A binder for this site must cover a surface where hydrophobic side chains lie among polar groups and exposed loop backbone, burying the former without stranding the latter. The target is demethyldecarbamoylnovobiocin O-methyltransferase from Bacillota. All structures here are predicted, and each outcome is computed from them rather than measured.

Target sequence: MKAAIFGAGQGGNALINLISSDYEIVACFDNNPDKWGSIVSGLSVKPPDKLLDDNPEIIWTGSLNADAAIDIENQIRGLGFGGIIKHASDFKTKYDLRLAELRLIGDEIKKRRVAGAIAELGVYQGKFARELNQNFPDRKLYLFDTFEGFKPEDIAGERGLSKAKVGDFSNTSAADIINQMPFPGQVVIIKGRFPETIPDQEIQYALVSMDADLYEPTRQGLSYFYPRLSSGGVMLIHDYNSMQFPGVKKAVDEYLNEQKLFLIPLCDFHGTAMLIKA

Starting minibinder, 63 residues: MLTKEELEDLGYKLAALALIVQGKDDTSEDEEVEIEYNAVNIFRSLYGDEGAKIAKKHMEKKR

Co-folded model of the target and the binder:
Amino acid sequence: MKAAIFGAGQGGNALINLISSDYEIVACFDNNPDKWGSIVSGLSVKPPDKLLDDNPEIIWTGSLNADAAIDIENQIRGLGFGGIIKHASDFKTKYDLRLAELRLIGDEIKKRRVAGAIAELGVYQGKFARELNQNFPDRKLYLFDTFEGFKPEDIAGERGLSKAKVGDFSNTSAADIINQMPFPGQVVIIKGRFPETIPDQEIQYALVSMDADLYEPTRQGLSYFYPRLSSGGVMLIHDYNSMQFPGVKKAVDEYLNEQKLFLIPLCDFHGTAMLIKA
Amino acid sequence: MLTKEELEDLGYKLAALALIVQGKDDTSEDEEVEIEYNAVNIFRSLYGDEGAKIAKKHMEKKR
């Protein structure tokens, strides 16, 4: 089957490596005039007005942004292409192993009637929090985040472990988080620097998502959340095997040694590890 | 038993898939290295330490 690539960036180059055994790739296009004439996998990048010249049966778009992929699809149709269009960005949903893990773990929590609320420490733009809310529509979801990015105290605690800076990941909003939740009545926003935001009331948890990135909030999150997990409750620790955020591994390994616990590594693209409360 | 060439090809495809799944259009070099690191860890679990070394070395040839 003859294929063309639309988008010669990082996604388009990666896409060629994935699909070249299944397709005869005959052309590559990009909207950026600065890329025209450059070579991608032996193909000269062409302007889009040449889209039909090589008579492709299928066009793969290389953008890793789903909204951009839609715009490019509309452009391709507007140029007169009537064949099959596929998007590199669709692989994000097809191979979202973190969501698959959440669904499998969530099924076990529900089947075994593990008591407790759901929590996430480190929410950012709320994409994973949305999936937590979706998977547990009848449970409270406690969302802990500064909503102002990394704080000076937590950066100081890194002591050079990472390149993290005060204010990184600050493009967030509690209102935007609530607006994207399928069951917003179950969501409790806890704004501020953890652990200062620990509620006075005792809360029991069935599932906790730890996505704090830095050593100090990870250390404090473990100390607060793990003892409050119900028997059979689960802690998901994102970025455990992260080169960018090695403070996560350090904090977790210290906690495991102190508490004589065992870690379960998960085979996703995010270095996630898991703890189960006995 | 996989050949060196097969391990290189599989490593290349796994790194490409990891970039597509986790990356964005403006992925920095540091973010790209992080994504590849995670892919190599999965590859090690499938094909052992020797396979991972072969795949990692091949990936580092920047494309």

## Step 1: position 20

Swapping I to M at position 20 of the binder is predicted to be deleterious. I20, in helix 1, nestles among target A14, L15, L18, L64 and F91. The variant cannot be placed reliably; perhaps flexible methionine fills this hydrophobic pocket less well than branched isoleucine.

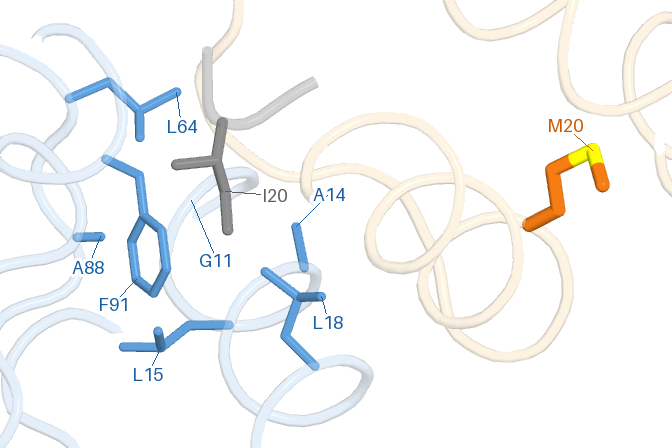
I to M at position 20, overlaid on the earlier pose, with the old side chain gray, the new one orange and target residues including L15 and F91 blue. These views use one predicted model apiece and draw its polar contacts as dashes; the text goes by what most predictions agree on, which may be fewer bonds.

## Step 2: positions 18 and 24

Together, A to T at position 18 and K to Y at position 24 are predicted to be deleterious. Binder A18, in helix 1, rests against target F269, while the loop residue K24 only grazes target Q10 and L64. No dependable pose emerges, and either swap could be responsible.

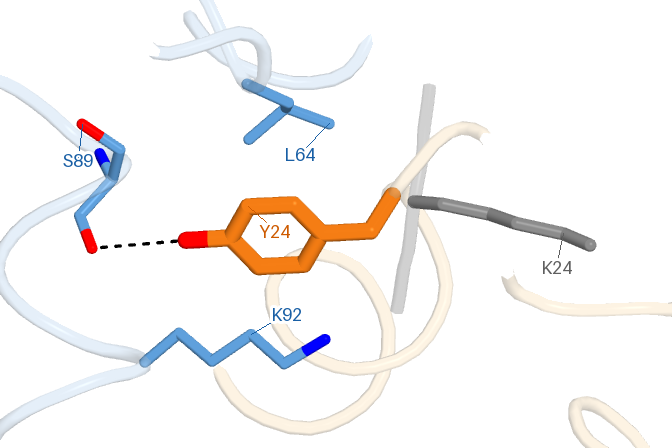
K to Y at position 24, with target L64, S89 and K92.

## Step 3: position 19

L to F at position 19 is predicted to be beneficial. This helix 1 residue keeps its contacts with target Q10 and A14 and now reaches L64 too. The added burial plausibly outweighs a lost hydrogen bond between binder E32 and target Q10. This becomes the best design so far.

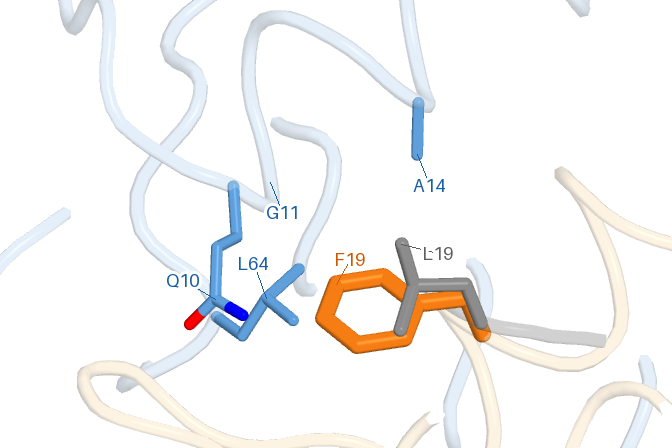
L to F at position 19, with target Q10, A14 and L64.

## Step 4: position 62

In helix 3, K to L at position 62 is predicted to be deleterious. Lysine brushes target N17, whereas leucine settles against target A14. Losses elsewhere may explain the cost: binder L17 leaves target F269, and binder Q22 loses its hydrogen bond and packing with target H270.

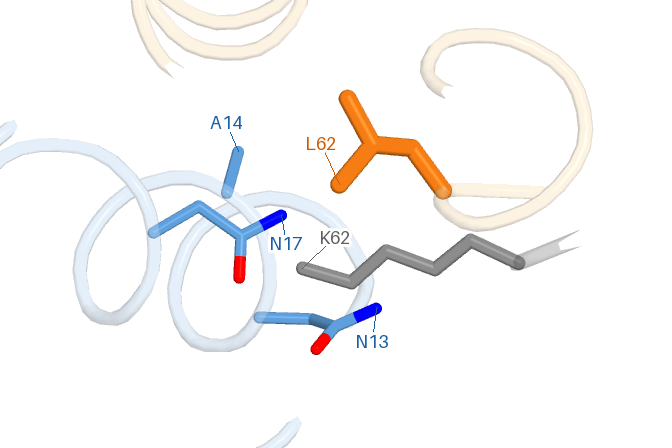
K to L at position 62, overlaid on the new pose, with target N13, A14 and N17.

## Step 5: positions 19, 20 and 34

Combining F to L at position 19, I to D at position 20 and E to M at position 34 is predicted to be strongly deleterious. The pose becomes uncertain. Charge in the pocket around binder I20 is one suspect, but the F19 ring also goes, as does the helix 2 carboxylate that hydrogen-bonds to target S242, M243 and Q244.

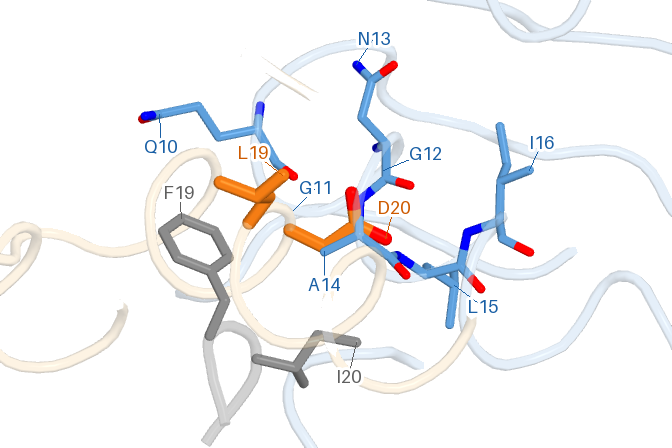
I to D at position 20 and F to L at position 19, overlaid on the earlier pose, with target Q10, A14 and L15.

## Step 6: positions 19 and 34

F to L at position 19 with E to F at position 34 is predicted to be strongly deleterious, leaving no reliable pose. The drop exceeds what undoing step 3 would suggest. This implicates the loss of binder E34, whose hydrogen bonds to target S242 and the neighbouring backbone phenylalanine cannot replace.

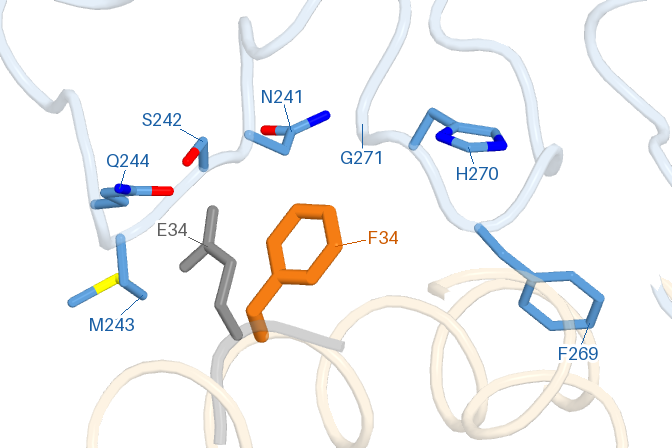
E to F at position 34, with target S242, M243 and Q244.

## Step 7: positions 42 and 62

The pairing of I to N at position 42 and K to L at position 62 is predicted to be strongly deleterious. Binder L62 again meets target A14, and position 42 in helix 2 still touches target F269, but binder L17, F19 and I20 each lose a contact. Since L62 alone costs less, a polar amide probably suits the F269 ring poorly.

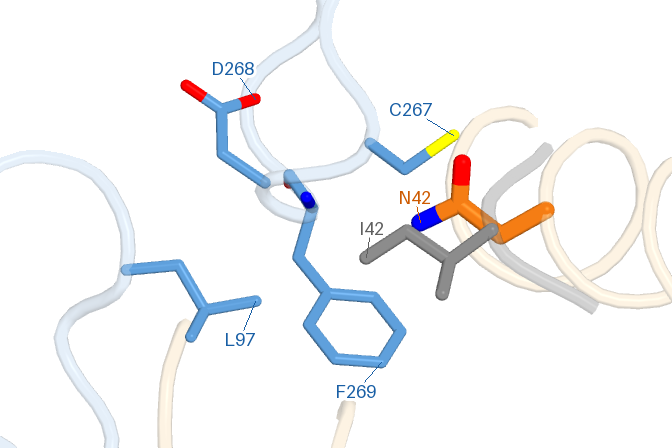
I to N at position 42, with target C267, D268 and F269.

## Step 8: position 25

On its own, D to Y at position 25 is predicted to be strongly deleterious. This loop aspartate hydrogen-bonds to target S63 and the backbone of target L64. Bulky tyrosine probably cannot reproduce that geometry, and the variant finds no convincing placement.

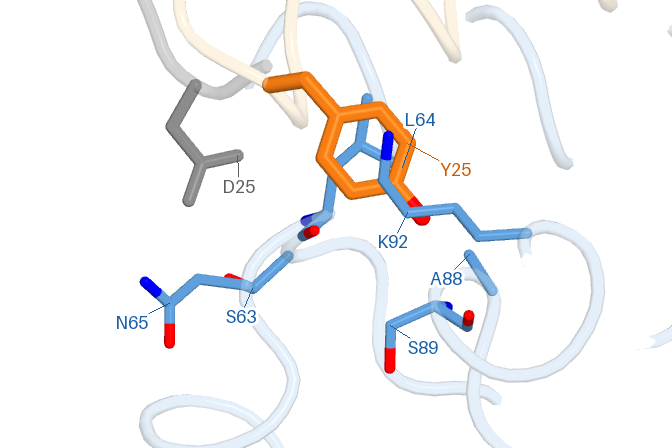
D to Y at position 25, overlaid on the earlier pose, with target S63, L64 and N65.

## Step 9: positions 21, 22 and 38

V to R at position 21, Q to R at position 22 and N to D at position 38 are jointly predicted to be strongly deleterious. All three original residues touch target F269, and binder Q22 and N38 hydrogen-bond to its backbone. Three new charges may be hard to accommodate there, though the pose is too uncertain to tell.

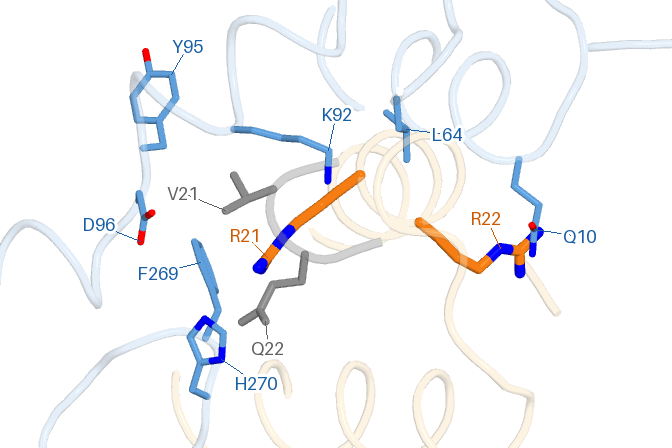
V to R at position 21 and Q to R at position 22, overlaid on the earlier pose, with target Y95, F269 and H270.

## Step 10: positions 9, 12 and 62

As a set, D to E at position 9, Y to R at position 12 and K to L at position 62 are predicted to be beneficial. In helix 1, D9 and Y12 have no consistent partner beforehand; now E9 skims target S21, and R12 lies against target N17 and hydrogen-bonds to its backbone. Binder L62 covers target N13 and A14. Given step 4, the helix 1 swaps seem to offset or alter the leucine's effect. All three carry forward.

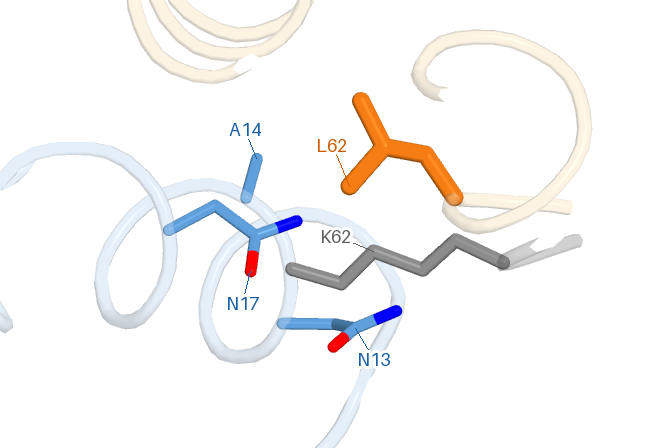
K to L at position 62, overlaid on the new pose, with target N13, A14 and N17.

## Step 11: position 20

I to N at position 20 is predicted to be strongly deleterious. The variant has no trustworthy pose. An amide would shed water without finding good partners among target L15, L18 and F91, which may be why it fares worse than methionine.

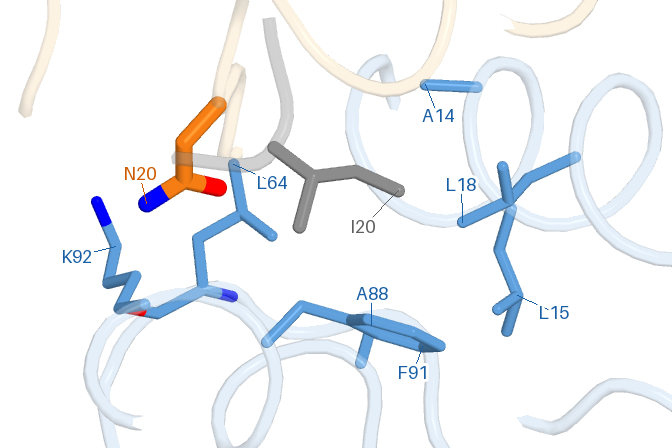
I to N at position 20, overlaid on the earlier pose, with target L15, L18 and F91.

## Step 12: positions 14 and 32

Changing L to F at position 14 and E to F at position 32 is predicted to be beneficial. Binder F14, in helix 1, lies against target F269 as leucine does. In helix 2, F32 trades a hydrogen bond to target Q10 for a glancing contact. Binder L62 gains a backbone hydrogen bond to that glutamine, while binder Q22 loses its bond to target F269. These contacts do not clearly explain the gain. Both swaps join the best design so far.

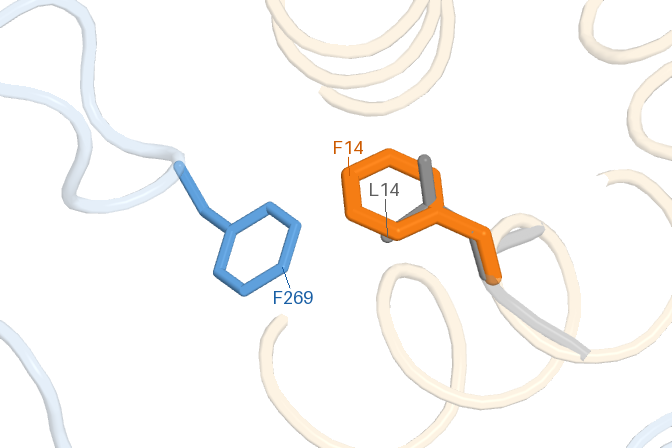
L to F at position 14, with target F269.

## Step 13: positions 16 and 62

A to E at position 16 plus L to R at position 62 is predicted to be strongly deleterious. Binder A16, in helix 1, fits against target A14, N17 and L18, and binder L62 shares that alanine. Long, charged replacements may crowd this patch, although no reliable pose shows how.

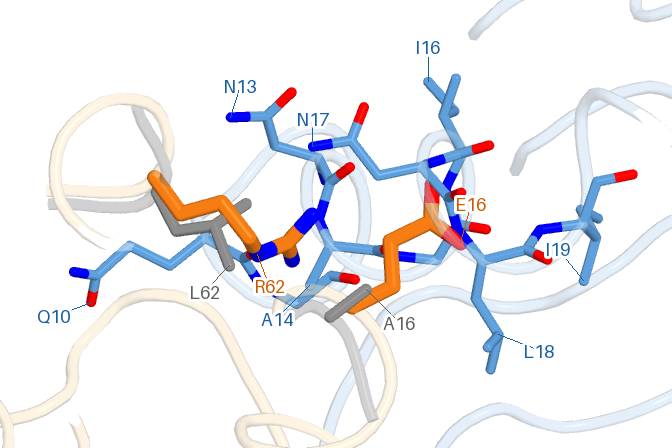
A to E at position 16 and L to R at position 62, overlaid on the earlier pose, with target N13, A14 and N17.

## Step 14: positions 12, 16 and 37

Made together, R to N at position 12, A to R at position 16 and Y to H at position 37 are predicted to be strongly deleterious. The binder shifts. Its N12 loses target N17 and S20, and R16 loses target L18. In helix 2, H37 merely grazes target N241, where tyrosine covers both N241 and M243. No single swap can be blamed.

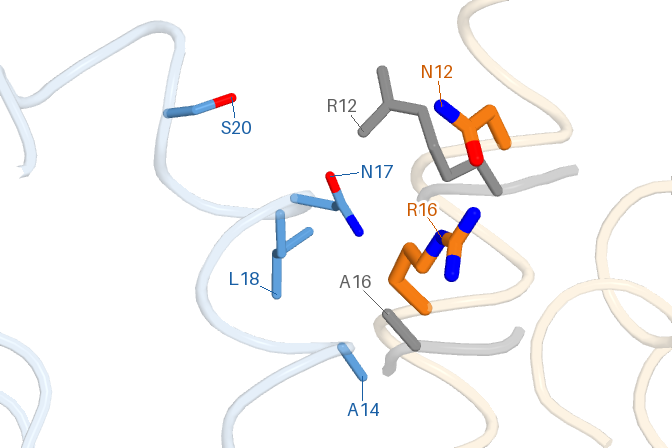
A to R at position 16 and R to N at position 12, with target A14, N17, L18 and S20.

## Step 15: position 30

D to H at position 30 is predicted to be neutral. This helix 2 residue exchanges a marginal contact with target Q244 for packing against target K163, suggesting a tolerant edge of the interface. The best design so far keeps D30.

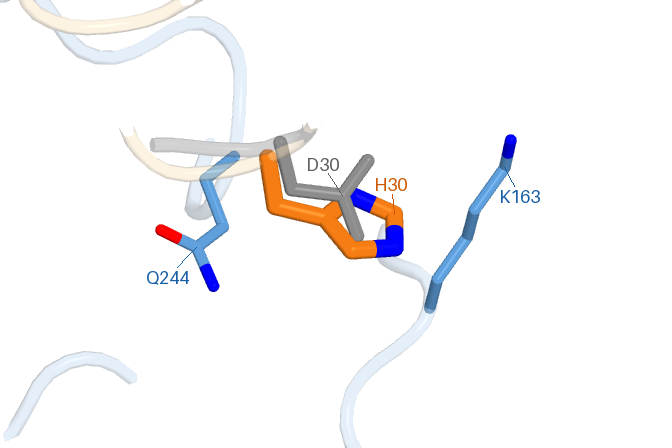
D to H at position 30, with target K163 and Q244.

## Step 16: position 13

In helix 1, K to N at position 13 is predicted to be deleterious. Lysine lies along target L18 and hydrogen-bonds to target S21. Asparagine seems too short for either job, only brushing target N17 and L18. Binder K61 also loses its backbone hydrogen bond to target N13.

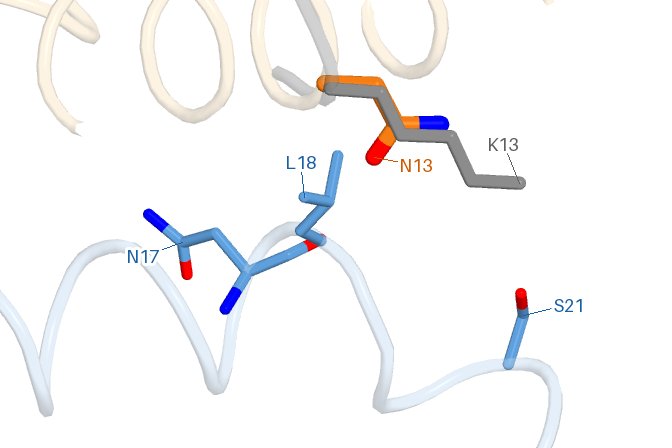
K to N at position 13, with target N17, L18 and S21.

## Step 17: positions 14, 19 and 37

The combination of F to I at position 14, F to G at position 19 and Y to F at position 37 is predicted to be strongly deleterious. The original rings contact target F269, Q10, L64, N241 and M243, and the variant cannot be placed with confidence. Glycine removes packing surface and may loosen helix 1, but its effect is not isolated.

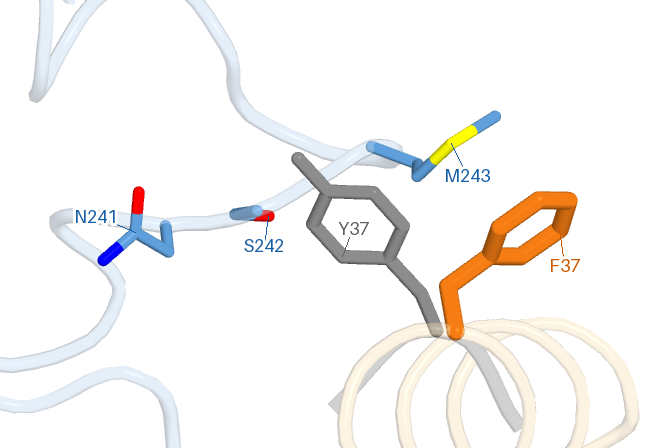
Y to F at position 37, overlaid on the earlier pose, with target N241, S242 and M243.

## The best design

The best design overall comes from step 12 and carries E9, R12, F14, F19, F32 and L62. It is predicted to be far better than the start, with a confidently modelled interface.

Final sequence: MLTKEELEELGRKFAALAFIVQGKDDTSEDEFVEIEYNAVNIFRSLYGDEGAKIAKKHMEKLR

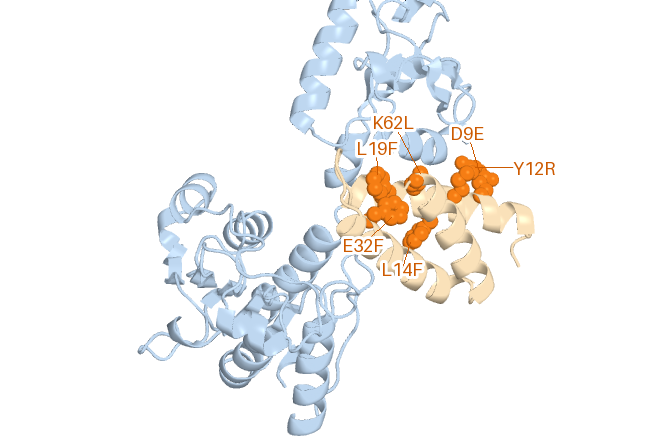
The final complex, with the target pale blue, the binder pale orange and side chains that differ from the start as orange spheres.

## What this target wants

The predictions favor a hydrophobic face on binder helix 1: branched I20 in the pocket formed by target L15, L18, L64 and F91, with aromatic F19 alongside. Binder F14, A18 and I42 give target F269 nonpolar neighbours, and position 16 probably needs to stay small, though the evidence for these four comes from combined swaps.

Around that core, they favor polar side chains of suitable reach. Binder D25 and E34 hydrogen-bond to the target loops at S63 and S242, binder Q22 and N38 engage target H270 and F269, and the long binder R12 and K13 extend to target N17, S20 and S21.

They argue against polar or more flexible residues at position 20, an amide at 42, aromatic rings at 25 or 34, and a shorter side chain at 13. Leucine at 62 is favored only in company with other swaps, so a new contact should be weighed against those lost elsewhere.